# Side-chain changes in a minibinder against TrmI

The target was the bacterial tRNA (adenine(58)-N(1))-methyltransferase TrmI.

Target sequence: MIRKGDHVLLVSPEGKEFLVTVEEGKSFGTHKGNINLTSLIGKEYGIEIESSKGIIFRAVRPTIYDFIKRVKRQTQIIYPKDIGYILLRLNVQSGSRVIECGTGSGSLTMALAYGVKPFGKVYSYDRRAEFSQLARENLAKVGLDYYVEFKVRDAREGFEEKEVDAVFIDVKEPEELVKSAWNSLRPGSPIGFLLPTANQASNLLKVLPQEGFLVTELVEILLRRYKTNPERLRPDDLMNAHTGYLLFARKVL

Starting binder sequence: GYLEITVKVPGAKSMEDFKKHSQAEKDKLVNKLSDAYEAYLKENGLTEDDFIDDDDADKDPVEIKDGNAILVLKMKFKDPDRKNAYITLNN

Folding the sequences together gives this model.
Amino acid sequence: MIRKGDHVLLVSPEGKEFLVTVEEGKSFGTHKGNINLTSLIGKEYGIEIESSKGIIFRAVRPTIYDFIKRVKRQTQIIYPKDIGYILLRLNVQSGSRVIECGTGSGSLTMALAYGVKPFGKVYSYDRRAEFSQLARENLAKVGLDYYVEFKVRDAREGFEEKEVDAVFIDVKEPEELVKSAWNSLRPGSPIGFLLPTANQASNLLKVLPQEGFLVTELVEILLRRYKTNPERLRPDDLMNAHTGYLLFARKVL
Amino acid sequence: GYLEITVKVPGAKSMEDFKKHSQAEKDKLVNKLSDAYEAYLKENGLTEDDFIDDDDADKDPVEIKDGNAILVLKMKFKDPDRKNAYITLNN
């Protein structure tokens, strides 16, 4: 049952998706007419809802993917295709303790928080208070801020946590954080990096073995979307070609 | 560029005033914006595929201009060189 304050994903006949919050007296105005969001209260997910112009939308359950891709941005975000792989390589699960450096707008932070709940914690570092606050606001909208400790400080001074299960670093000069990350990690546990350029990746490949890390993978994730018309399958018109390199390693003694 | 279509909300000077309008009145105003959008597409040989998807569904659709509530429909063109287009509707 859909309740006041619940989130709903509205899907048009063309497959366009709109994430809305259900409130009394609230309408969603579109180029396809007006949708009365109040009328969703008490209805089941999966139903049809008609706009004021007779256009039929479907009202479905949002997933964490829908929230992540729609965070309010003041920074470049990590895209869902990369986030999915990061969560796997960092072995993120309920109870994990994870350091994130480079909070940004909070897209990865939200995914990490979702993965570690209810027993784990994300320790998220950014020296820029305005970005940390934006990320906190983004996570609060979905009730995930409780699982994050936002730390506004320069991580070059060292991470405060010890024996964490994973570290992820998305900053301009990640080599400066490698030693601190090693000190914070449980032995044998993973670290990951997002690197915009091949030069940054090359530099980090040189530094990591010298600082007690066994490099396990350097990868770029490419995602090609297709139109879903069964009579004419073809790639979508828009594709992000390059979003960065992912580099993974393990703490060794 | 973008296409922006606006209409003044009769008898409203704030978002709170707009919320007090009946569903039929709100629907009538939104339908006017939608009709103008469709007419613009037809007159210019465009389709919905000529616009960027805008995921900002939480954006407030009502703006306050000169003490009046204005209902706004704004659609961004995929073509970055296409100039802004503005349509102001009368009640």

All structures and binding outcomes described here came from computational prediction, and none was measured.

## The second helix and its neighbouring loop

The first variant changed the binder's serine 34 to tyrosine. Ser34, in the second helix, lay against the target's His31 and Lys53, hydrogen bonding to the histidine's backbone and to the lysine. Predicted binding was far weaker than for the starting design, which remained the baseline. No reliable bound arrangement emerged, probably because a large ring could not fit where serine had.

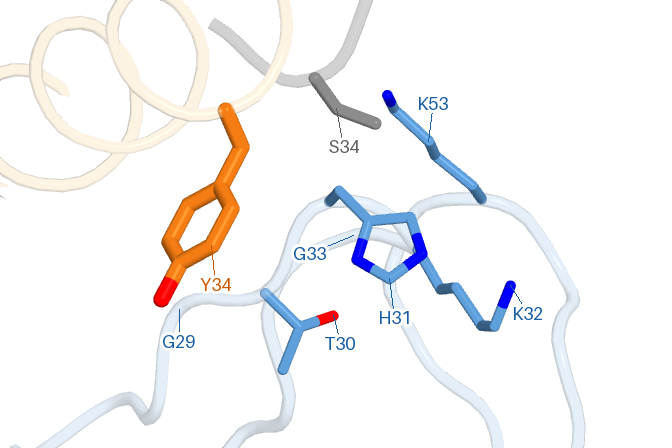
Serine 34 to tyrosine, with the old side chain in gray, the new one in orange, and target residues including His31 and Lys53 in blue. The close-ups each come from a single predicted structure, whose polar contacts are dashed; the text follows the consensus of the predictions, so the two can differ.

One turn along the helix, tyrosine 37 was changed to leucine. Tyr37 had rested against the target's His31. This variant ranked far lower and could not be placed on the target with confidence. Leucine is hydrophobic but has no flat ring, which may have made it a poor partner for the histidine.

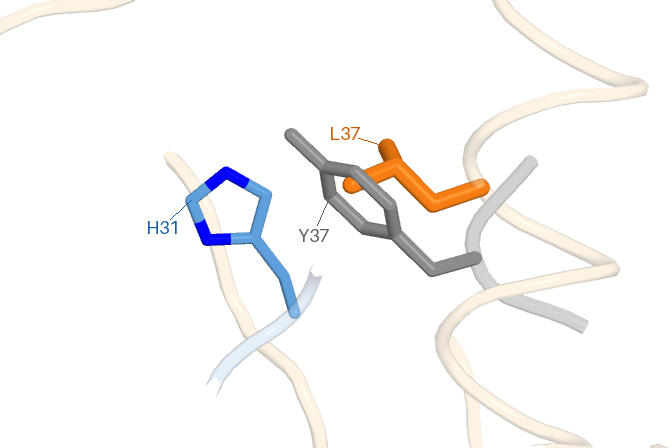
Tyrosine 37 to leucine, beside the target's His31.

Aspartate 35 to tyrosine came together with glutamate 48 to threonine. The binder's Asp35 had formed a salt bridge with target Lys53, while Glu48, in the loop after the helix, had hydrogen bonded to target His31 and paired with target Lys32. The variant was predicted to bind far worse, with no dependable pose. Losing acidic partners for the lysines was a plausible cause, though either change could have been responsible.

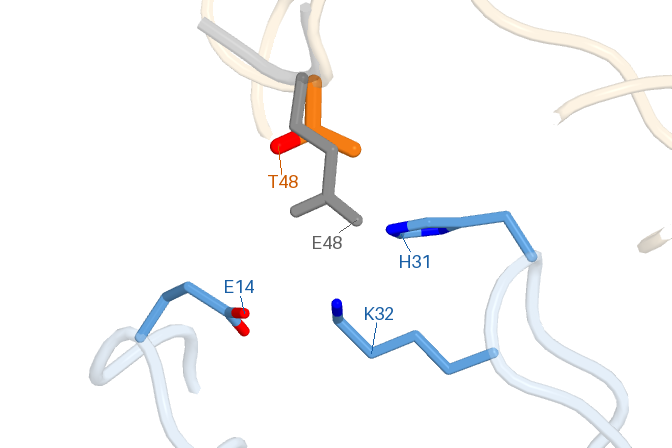
Glutamate 48 to threonine, overlaid on the earlier pose near target Glu14, His31 and Lys32.

Another variant changed aspartate 27 to phenylalanine. From the second helix, Asp27 had hydrogen bonded to the target's Asn34 and touched its Ser52. The design fell far below the baseline, and its position on the target became uncertain. Phenylalanine could not supply that hydrogen bond, and its bulk probably suited this polar patch poorly.

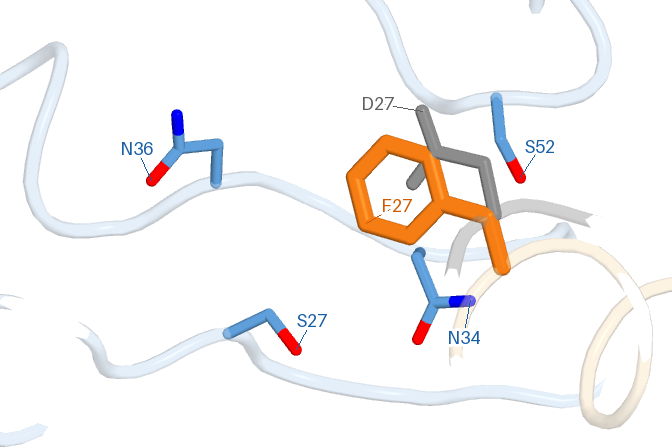
Aspartate 27 to phenylalanine, with target Ser27, Asn34, Asn36 and Ser52.

In the binder's loop, aspartate 58 was changed to serine. Asp58 had only grazed the target's Leu19, Thr21 and Lys26. Predicted binding was essentially unchanged, and the baseline was kept. Ser58 made no lasting contact, suggesting that neither side chain contributed much in this setting.

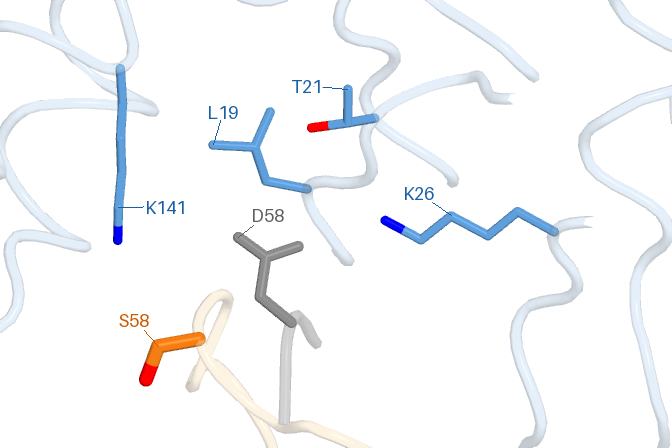
Aspartate 58 to serine, with target Leu19, Thr21, Lys26 and Lys141.

## Around the target's His31 and Ser52

Glutamate 48 to arginine was combined with leucine 73 to glutamine, in the binder's third strand. Both old residues had touched the target's His31, and Glu48 had also paired with its Lys32. Predicted binding was much weaker, with no convincing complex. Arginine might have suited the target's nearby Glu14, but repulsion from that lysine or the loss of leucine's nonpolar contact could have outweighed any benefit.

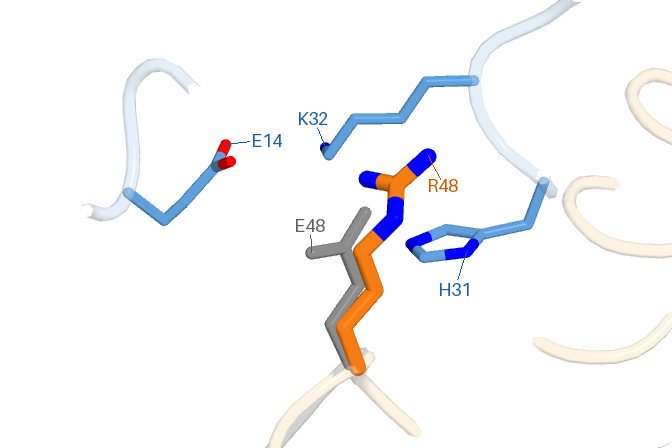
Glutamate 48 to arginine, overlaid on the earlier pose beside target Glu14, His31 and Lys32.

The next variant changed asparagine 31 to glutamine and tyrosine 37 to threonine, both in the second helix. The binder's Asn31 had hydrogen bonded to target Ser52 and touched target Lys53, while Tyr37 had leaned on target His31. The pair ranked lower, and its contacts could not be read reliably. The longer amide may have misplaced the hydrogen bond, or the missing ring may again have mattered. The contacts did not explain why the drop was smaller than with Leu37 alone.

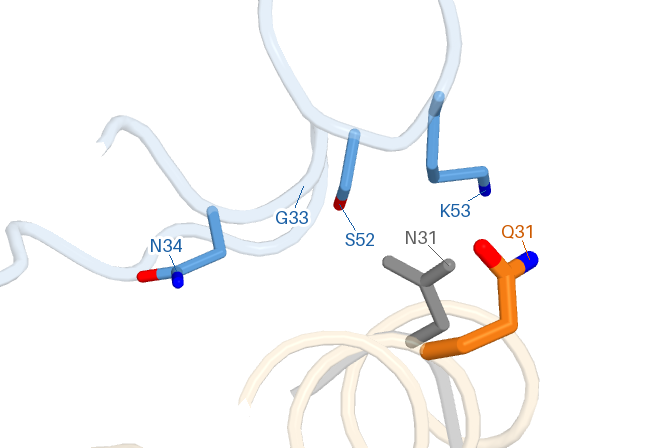
Asparagine 31 to glutamine, with target Gly33, Asn34, Ser52 and Lys53.

Asparagine 31 to serine was then tried with alanine 57 to leucine. Asn31 had been a partner of target Ser52, and Ala57, in the binder's loop, had touched target Phe28. This design was predicted to bind far worse and had no settled placement. Serine may have been too short or leucine too bulky, but the pairing left that open.

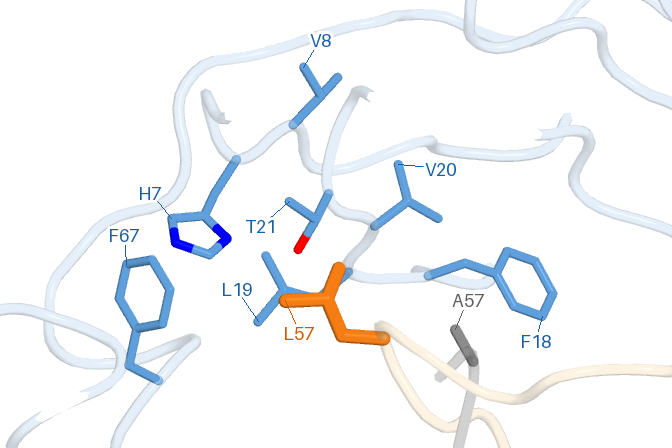
Alanine 57 to leucine, overlaid on the earlier pose among target residues including Phe18, Leu19 and Val20.

## The target's Gly29 strand and Lys53

Methionine 15 to glutamate, in the binder's first helix, accompanied aspartate 60 to valine, in its loop. Neither old residue had kept up any contact with the target. Predicted binding was stronger, and both changes entered the baseline. Val60 settled against the target's Gly29 and Thr30, while the binder's Glu15 made no lasting contact and its Ala57 let go of target Phe28. A compact nonpolar side chain against the strand was the likelier source of the gain, although neither change was tested alone.

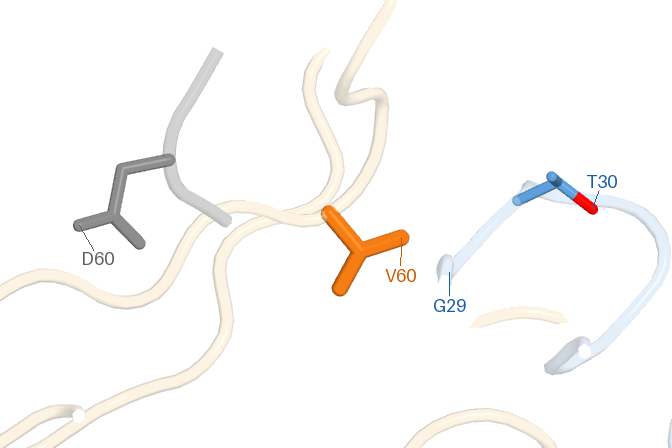
Aspartate 60 to valine at target Gly29 and Thr30, with the old binder overlaid on the new pose.

On this baseline, glutamate 38 to glycine was paired with glutamate 48 to isoleucine. Glu38, in the second helix, had formed a salt bridge with target Lys53, and Glu48 had engaged target His31 and Lys32. The variant ranked far lower, without a trustworthy pose. Both changes removed a charged partner for a lysine, a likely cost, and glycine may also have loosened the helix.

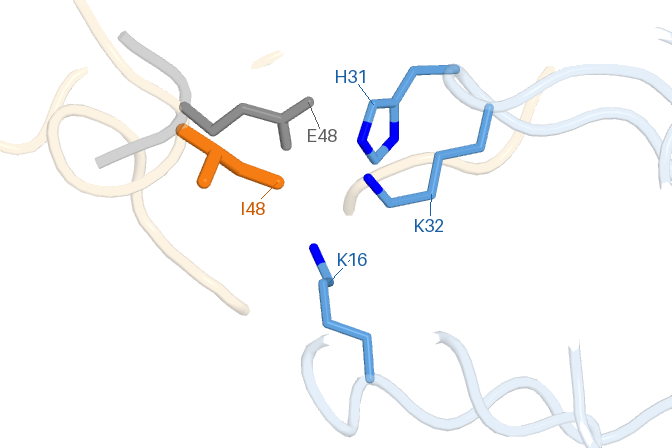
Glutamate 48 to isoleucine, with target Lys16, His31 and Lys32.

Aspartate 35 to lysine and lysine 59 to glutamate reversed charges in the helix and loop. The binder's Asp35 had paired with target Lys53, and its Lys59 had lain against target Phe18. Much weaker predicted binding followed, and the interface was left undefined. The new lysine may have repelled target Lys53, while glutamate offered less hydrocarbon to cover the phenylalanine ring.

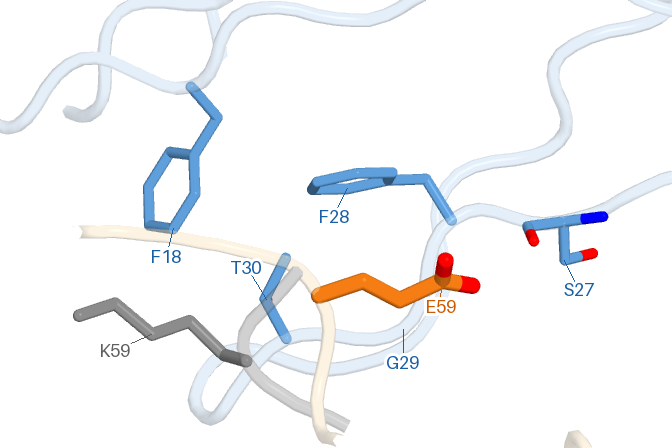
Lysine 59 to glutamate, with target residues including Phe18 and Phe28.

Aspartate 27 to glutamine came with valine 60 to aspartate, which restored the starting residue there. Asp27 had hydrogen bonded to target Asn34, and Val60 had covered target Gly29 and Thr30. The design was predicted to bind far worse, with no clear docking position. Giving up the valine's packing probably hurt, and glutamine may not have reproduced aspartate's geometry, but their shares could not be separated.

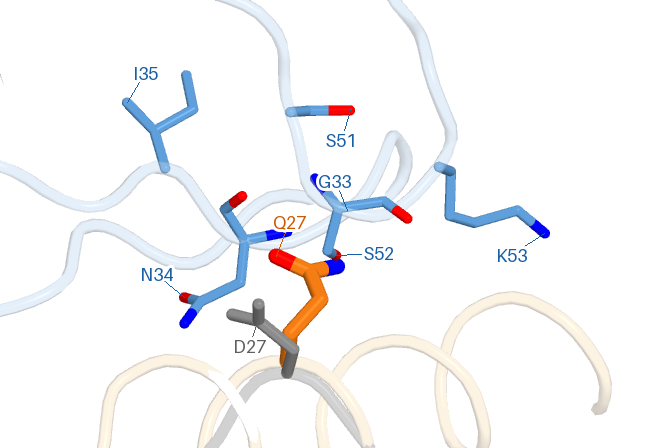
Aspartate 27 to glutamine, overlaid on the earlier pose near target residues including Asn34 and Ser52.

Serine 34 to tyrosine was tried again, now with Glu15 and Val60 in the binder. Ser34 still hydrogen bonded to the target's Lys53 and His31 backbone. The variant ranked far below the baseline and again lacked a reliable pose. The agreement between backgrounds supported the idea that this site had little room to spare.

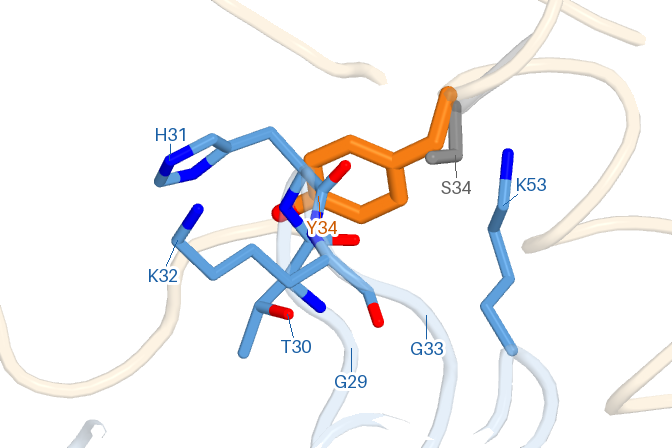
Serine 34 to tyrosine, overlaid on the earlier pose with target Gly29 through Gly33 and Lys53.

## The target's Asn36 patch and the binder's loop

Glutamine 23 to lysine was combined with aspartate 27 to leucine, one turn apart in the second helix. Gln23 had touched the target's Asn36, and Asp27 its Asn34 and Ser52. Predicted binding was far weaker, and no well-defined complex formed. Losing the aspartate's hydrogen bond would fit all the replacements at position 27, though the lysine may have contributed.

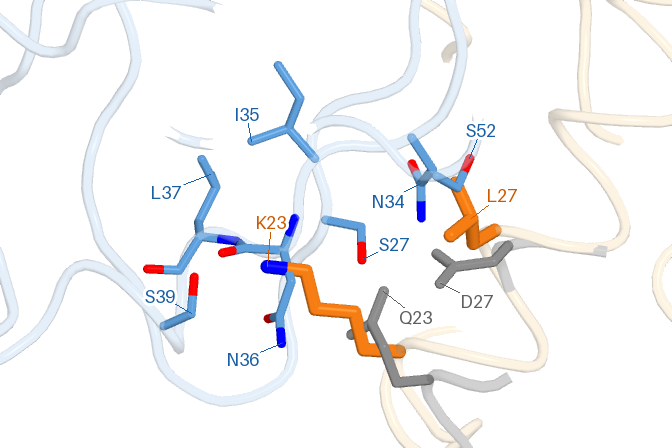
Glutamine 23 to lysine and aspartate 27 to leucine, overlaid on the earlier pose near target Ser27, Asn34, Asn36 and Ser52.

Glutamine 23 to tyrosine was made on its own, replacing the side chain that rested on target Asn36. This variant was predicted to bind far better and became the baseline. Tyr23 spread across the target's Gly25, Ser27 and Asn36, hydrogen bonding to its Gly25 backbone, Asn36 and Thr38. A broad ring tipped with a hydroxyl probably suited these small and polar residues by adding packing while still offering hydrogen bonds.

Contacts in the binder's loop shifted too. The Asp54 backbone gained a hydrogen bond to target Lys16, Asp58 bonded backbone to backbone with target His31, and Asp55 lost a salt bridge with target Lys69.

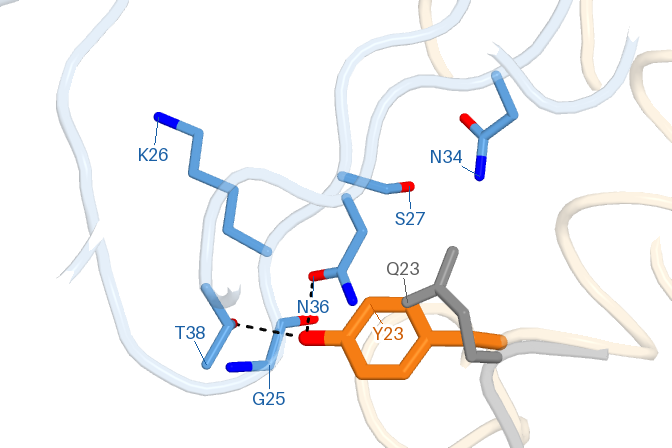
Glutamine 23 to tyrosine, with target residues including Gly25, Ser27, Asn36 and Thr38.

In that loop, aspartate 58 was changed to glycine. Asp58 now touched the target's Phe18 and His31, hydrogen bonding to the histidine through both side chain and backbone. The variant ranked higher and was carried forward. Gly58 used its backbone to bond with both the backbone and side chain of target His31, and the binder's Asp55 gained packing and a salt bridge with target Arg70. Glycine's flexibility may have let the loop settle more comfortably. Serine had made no difference here, but it was less flexible and was tried before this position engaged the histidine.

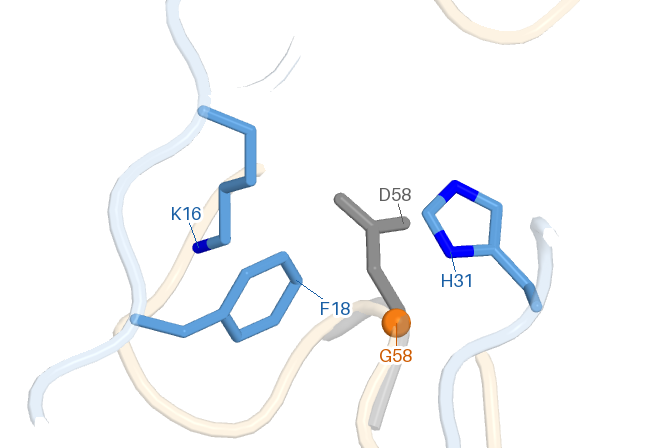
Aspartate 58 to glycine, with target Lys16, Phe18 and His31.

## The whole interface

The best design carried methionine 15 to glutamate, glutamine 23 to tyrosine, aspartate 58 to glycine and aspartate 60 to valine. It ranked far higher than the start, with a confidently predicted interface.

Final binder sequence: GYLEITVKVPGAKSEEDFKKHSYAEKDKLVNKLSDAYEAYLKENGLTEDDFIDDDDAGKVPVEIKDGNAILVLKMKFKDPDRKNAYITLNN

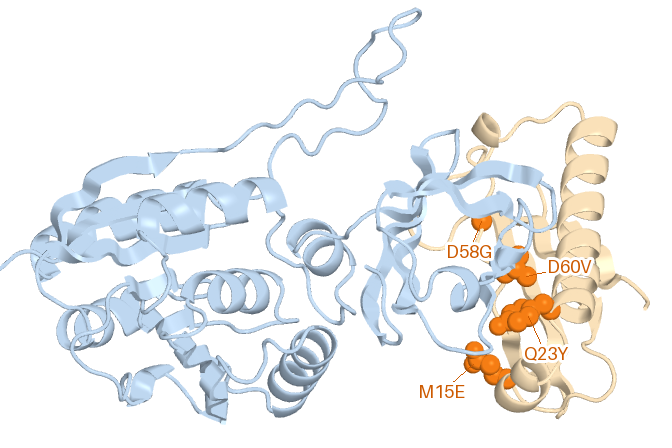
The final complex, with the target in pale blue, the binder in pale orange and side chains that differ from the start as orange spheres.

The predictions favored a binder whose second helix carried much of the interface. That meant tyrosine at 23 for the patch around target Asn36, aspartate at 27 for target Asn34, a small polar serine at 34, and an aromatic ring at 37 against target His31. They also favored keeping the binder's Asn31 for target Ser52, acids at 35 and 38 for target Lys53, and Glu48 and Leu73 beside target His31, although that evidence came only from paired changes.

Further along the loop, the preferred design had flexible glycine at 58 for backbone bonding to target His31, lysine at 59 against target Phe18 and Phe28, and valine at 60 on target Gly29 and Thr30. Of those, only the glycine was tested alone. The predictions argued most directly against a bulky ring at 34, a hydrophobic replacement at 27 and loss of the ring at 37, and more tentatively against removing or reversing the negative charges that faced the target's lysines.